# Fitting a helical minibinder to a YkuS family protein

One glutamate stands out among the otherwise nonpolar strand residues at this site on the target, a YkuS family protein from Bacillota. Facing it is a 93-residue minibinder.

Target: MKPRVAVEENLTPIEEFLSERGYEVENINFTDAEEISSLVDEFDAFVVSGLDSNMLGIEDTETDAIIIDASGMTPEEVYDELEARLE

Starting binder: SEEERELRRRQRRKLKGLITLLEYLARKLAARAGGDRRILRYLAEINAFFRWAKRELAGGLDFDYEEIMERAREAIELFKKVDARLEELEAAQ

Folding the sequences together gives this model.
């Protein structure tokens, strides 16, 4: 099945790049805690902007959840990261 | 059993992802709080949940999934109170 990726609203270039390369992408609004709770099981990965360095994120190998901070990344870099982690 | 361990790993993954994304949201809301004492109190309670849940999940697969989810739902209700308070403050401008 195609991996499903939730991309934060306003990261349009990343959403388009991933969609063109076979990911099932949905834009989401990370301002509603109840929505986040319902979505956490539906997606294989999350792409957001501006994660705190203290949060469990893409570098925490003890976390099975894939959450990518796209700040300072090109769409290609986000794609490459997803490919590496979703293998 | 291996099936049981696989289920527990998936549950742990779900809980860790939920906590991380809720923390992301809490920080965004804190930036908008403007020092409002009610919002700060709600966020303090939410942050206490994060600290507790991280401790519960640090012990491997021996966590109580239903208890953590129930307290996560309580934290989500606090997020709703933050949202309502922010609307009040914006309406008073």
């Amino acid at each position: 099945m195609k991996p499903r990726v939730a991309v934060e609203e306003n990261l349009t270039p990343i959403e388009e790049f991933l969609s063109e390369r076979g990911y099932e992408v949905e834009n989401i609004n990370f301002t509603d805690a109840e929505e986040i709770s319902s979505l956490v099981d539906e997606f294989d990965a999350f792409v957001v902007s501006g994660l705190d360095s203290n949060m469990l994120g893409i570098e925490d190998t003890e976390t099975d959840a894939i959450i990518i901070d796209a700040s300072g990344m090109t769409p290609e870099e986000v794609y490459d990261e997803l490919e590496a982690r979703l293998e | 059993s291996e099936e049981e361990r696989e289920l527990r790993r998936r549950q742990r993954r779900k809980l860790k992802g939920l906590i991380t994304l809720l923390e992301y949201l809490a920080r965004k809301l804190a930036a908008r709080a403007g020092g409002d004492r009610r919002i700060l109190r709600y966020l303090a309670e939410i942050n206490a949940f994060f600290r507790w849940a991280k401790r519960e999940l640090a012990g491997g697969l021996d966590f109580d999934y239903e208890e953590i989810m129930e307290r996560a739902r309580e934290a989500i209700e606090l997020f709703k109170k933050v949202d309502a308070r922010l609307e009040e403050l914006e309406a008073a401008q």

All structures and outcomes here are computed, and none has been confirmed by experiment. Each mutant edits the reference, meaning the best binder so far, and is compared with it.

## The middle of helix 1 and neighbouring helix 3

Binder T20, on helix 1, touches target I67. Is T20→I predicted to improve on the starting reference?

Prediction: Yes, an improvement, and the edit is kept. Isoleucine retains target I67 and adds M55, nonpolar neighbours that may suit it better than they suit threonine's hydroxyl.

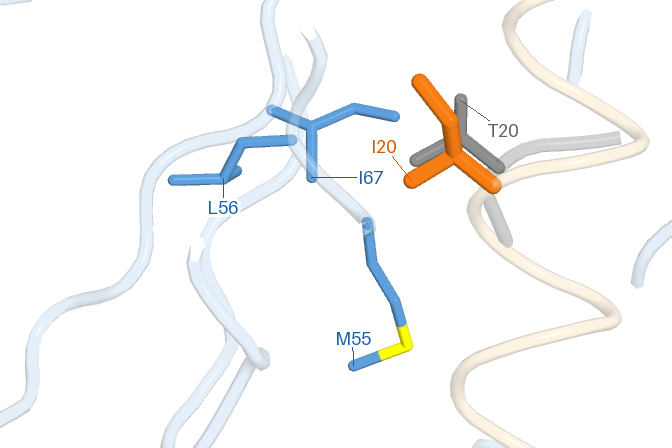
T20→I beside target M55, L56 and I67, with the old side chain gray, the new one orange and target residues blue. In every panel, a dashed line is a polar contact in that particular model; the description keeps to bonds found in a majority of the models.

Binder F79, on helix 3, rests against target A33. Is the F79→L mutant predicted to bind more strongly?

Prediction: No, it appears to bind more weakly. Leucine still reaches target A33, but perhaps fills the space less well than the larger ring.

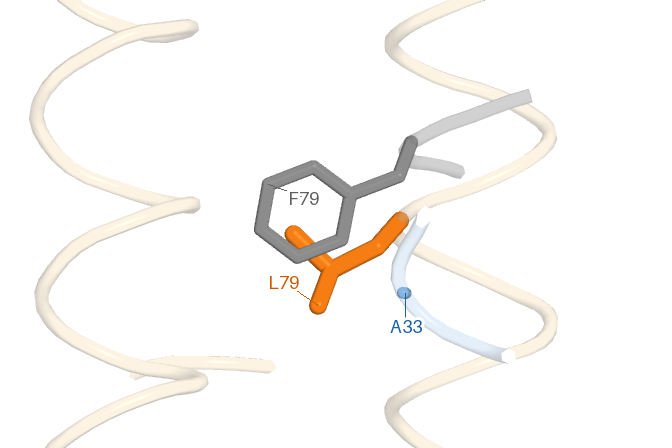
F79→L beside target A33.

Binder L25 lies against target T31, A33 and I36. Does L25→S make a better binder?

Prediction: No, it is modelled as a poorer one. Serine hydrogen-bonds to the backbone of target F30 but gives up T31 and A33. The bond probably cannot repay the lost nonpolar contact.

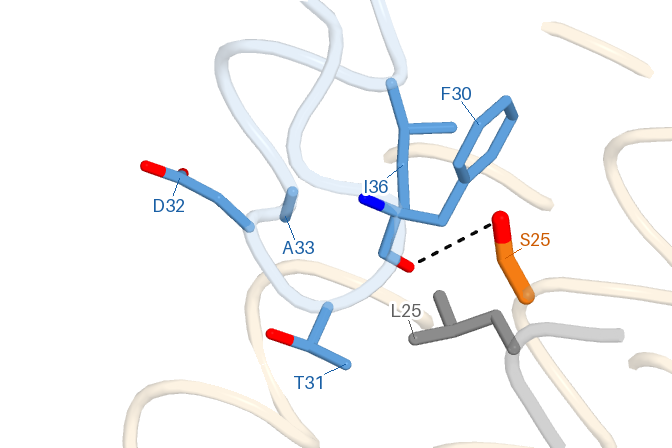
L25→S near target F30, T31, A33 and I36.

L25→M replaces the same leucine, beside target T31, A33 and I36, with a longer side chain. Has binding improved?

Prediction: No, computed binding has declined sharply. Methionine keeps those partners and adds target F30 and D32, so its contacts do not explain the drop.

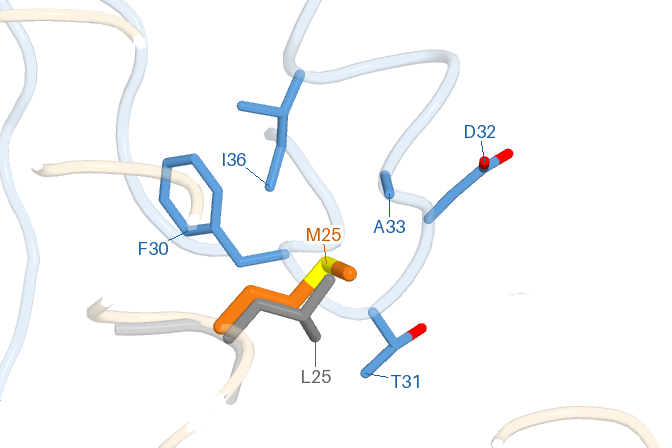
L25→M near target F30 through A33 and I36.

Binder Y24 hydrogen-bonds to target E8 and the S49 backbone, with its ring among F30, V48 and L51. In what direction, if any, would Y24→R move binding?

Prediction: Upward in the model, making this the reference. Arginine forms a salt bridge with target E8, bonds to the S49 and G50 backbones, and touches V48 and M55. Pairing the glutamate with a positive charge likely outweighs losing the ring.

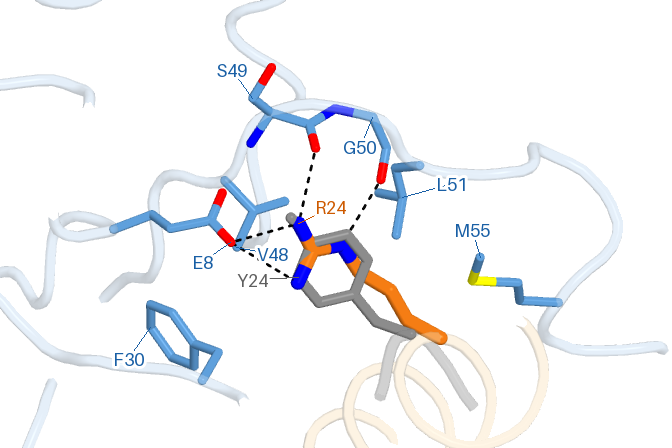
Y24→R among target E8, V48, S49, G50 and M55.

Binder I20 now touches target L56 and I67. Is the reversal I20→T an improvement?

Prediction: No, it is on par, and I20 stays. Threonine holds only target I67. Isoleucine's earlier advantage may depend on its surroundings, which now include binder R24.

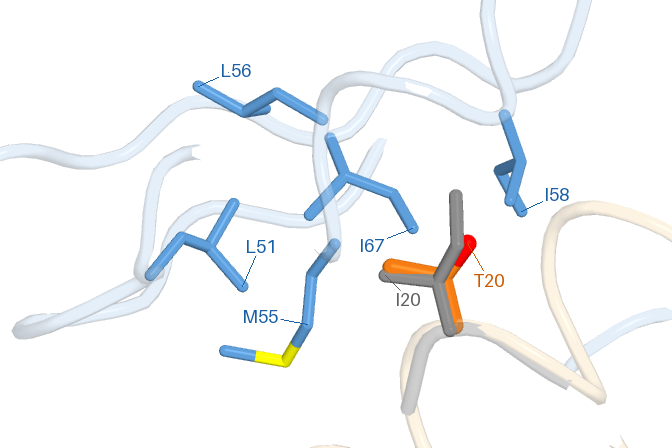
I20→T near target M55, L56 and I67.

Binder L22 meets target A33 and I36. Is L22→W predicted to strengthen binding?

Prediction: No, it appears comparable, so leucine remains. Tryptophan keeps both partners and bonds to the backbone of target A33. Binder R24 meanwhile loses its bond to target G50, possibly offsetting that gain.

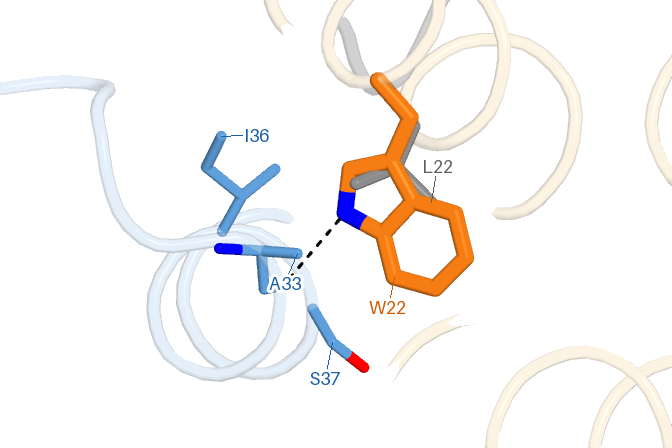
L22→W beside target A33, I36 and S37.

Binder L21 nestles among target F30, I36, F46 and I67. Is the L21→E mutant a better binder?

Prediction: No, it is expected to be far poorer. No reliable bound arrangement emerges, so there are no new contacts to read. Burying a charge in this hydrophobic pocket is the likely cost.

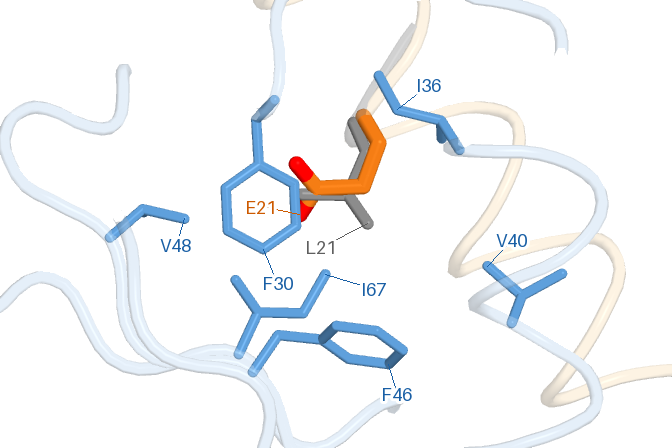
L21→E, laid onto the reference's pose, among target F30, I36, F46 and I67.

## The target's long loop

Binder R12 forms a salt bridge with target D60 and a hydrogen bond with T63. Does R12→H improve binding over the reference?

Prediction: Yes, modelled binding improves, and the edit carries forward. Histidine keeps the bond to target T63 and lies against D60 and E62, while binder K16 gains a bond to the target's T63 backbone. A shorter side chain may let this loop settle closer.

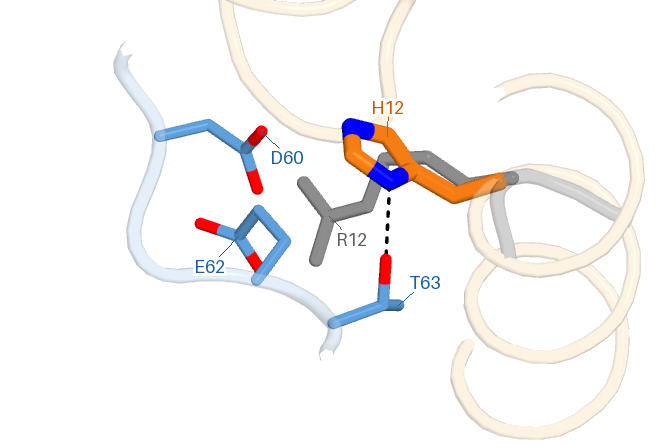
R12→H beside target D60, E62 and T63.

Binder R13 leans on target T63 and A65. Which way, if any, would R13→L move binding?

Prediction: Downward, as computed. Leucine touches target D64 instead, and binder H12 and K16 both lose their hydrogen bonds to target T63. Arginine may help position the loop for its neighbours.

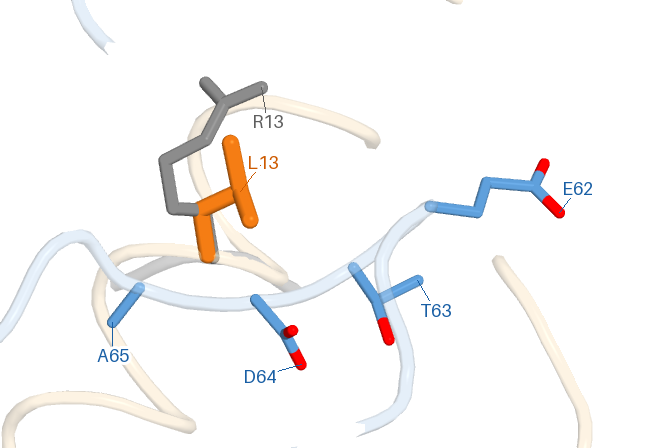
R13→L beside target E62 through A65.

Binder K54, on helix 2, contacts target I58. Is K54→L an improvement?

Prediction: No, it is a step backward. Leucine adds target L56, but binder K16 loses a salt bridge with target D60. The extra nonpolar contact may come at the expense of polar ones along the loop.

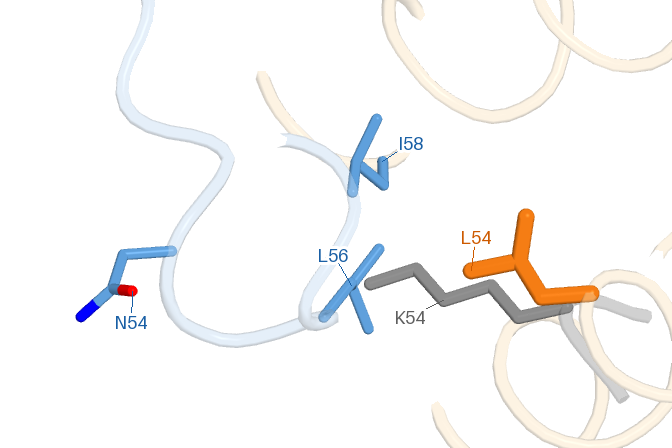
K54→L near target N54, L56 and I58.

Binder R24 pairs with target E8 and bonds to the S49 and G50 backbones. Is the R24→N mutant predicted to bind more strongly?

Prediction: No, it appears weaker. Asparagine touches only target L51. Short and neutral, it presumably cannot reach the polar partners available to arginine or tyrosine.

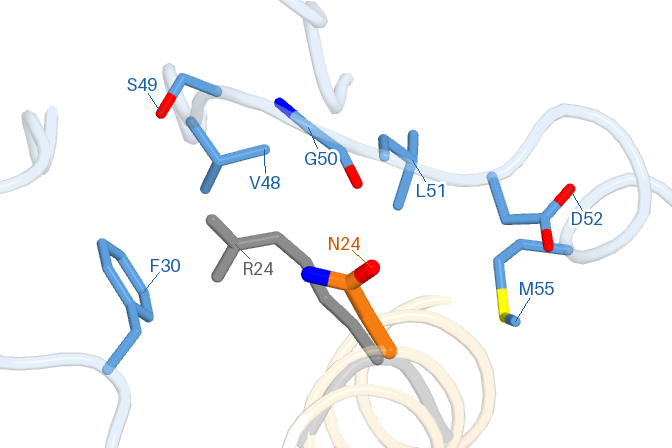
R24→N near target V48, S49, G50 and L51.

## The hydrophobic pocket and the periphery

Binder E45, on helix 2, has no lasting contact with the target. Does E45→G make a better binder?

Prediction: No, the two are modelled as on par, and E45 stays. Glycine also makes no stable contact, consistent with a position outside the interface.

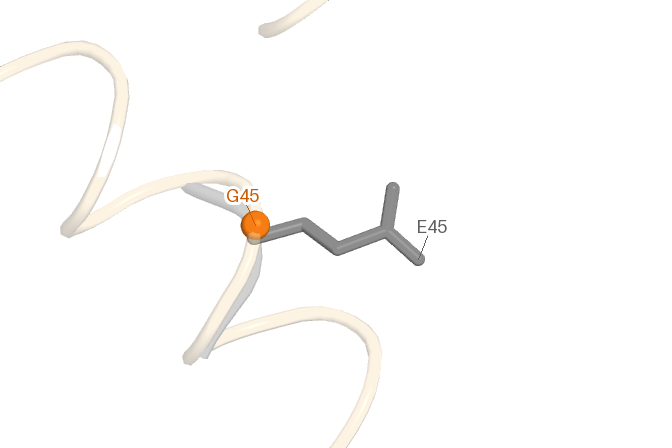
E45→G, with no target residue close enough to draw.

Binder L21 occupies the pocket of target F30, I36, F46 and I67. Does binding improve with L21→M?

Prediction: No, predicted binding declines. Methionine gains target V48 but loses I36 and F46. The pocket seems to prefer leucine's branched shape as well as its nonpolar character.

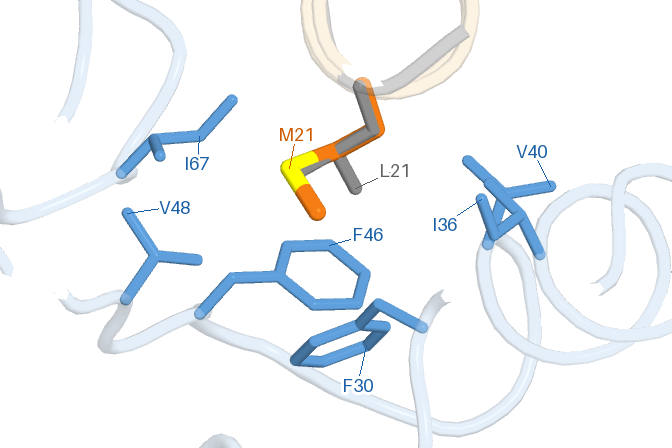
L21→M among target F30, I36, F46, V48 and I67.

Binder G17 only grazes target V40, A65 and I67. In what direction, if any, would G17→R move binding?

Prediction: Sharply upward in the model, and this becomes the reference. Arginine lies against target V40, F46 and A65 and hydrogen-bonds to the backbones of V40, F43, D44 and A65. It probably fills vacant space while its tip satisfies carbonyl oxygens. Replacing glycine may also steady the helix.

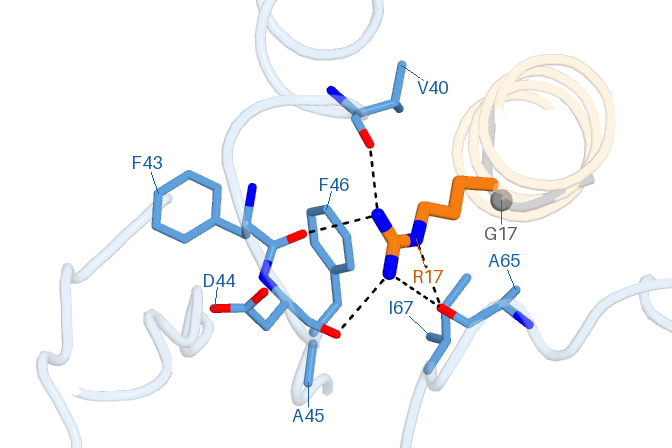
G17→R among target V40, F43, D44, F46 and A65.

Binder G60, in a loop, just brushes target E62. Is G60→K an improvement over the reference?

Prediction: No, it is on par and is not kept. Lysine also scarcely meets target E62, so the opposite charges probably contribute little.

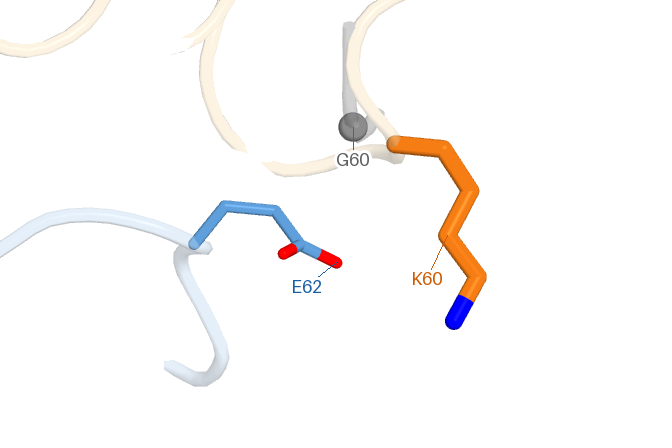
G60→K near target E62.

Binder L22 still sits against target A33 and I36. Is the L22→H mutant predicted to bind more strongly?

Prediction: No, it appears comparable, and leucine stays. Like tryptophan, histidine keeps both contacts and bonds to the backbone of target A33 without a net benefit, suggesting a tolerant position.

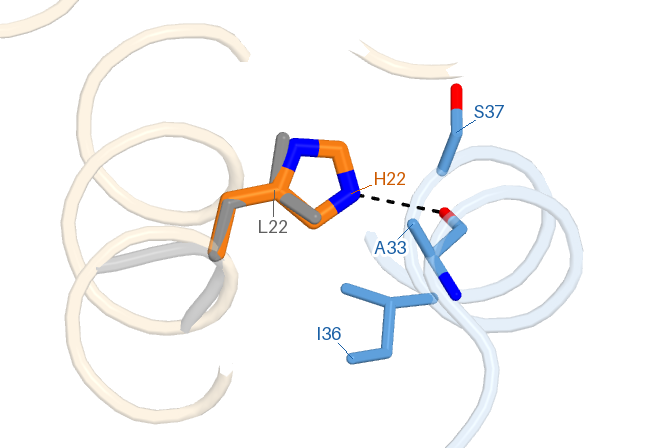
L22→H beside target A33, I36 and S37.

## The whole interface

The best design carries R12→H + G17→R + T20→I + Y24→R and is predicted to bind far better than the start, with a confidently modelled interface.

Final binder: SEEERELRRRQHRKLKRLIILLERLARKLAARAGGDRRILRYLAEINAFFRWAKRELAGGLDFDYEEIMERAREAIELFKKVDARLEELEAAQ

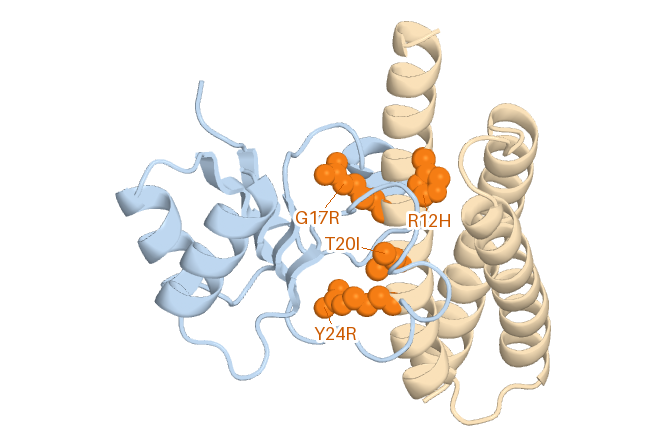
The final complex, with the target pale blue, the binder pale orange and side chains that differ from the start as orange spheres.

The predictions favor a binder helix with a nonpolar centre flanked by arginines. Binder L21 fills the pocket of target F30, I36, F46 and I67. On one side, binder R17 reaches the target backbone around F43 and A65. On the other, binder R24 pairs with target E8.

Near target A33, they favor leucine at binder position 25 and phenylalanine at 79. Along the target's long loop, they favor the binder's polar H12, R13 and K54. Isoleucine at binder position 20 helps in one setting but matches threonine in another, and positions 22, 45 and 60 tolerate the edits tried.

The predictions argue against an acid at binder position 21, methionine at 21 or 25, short polar side chains at 24 or 25, and leucine at 13, 54 or 79.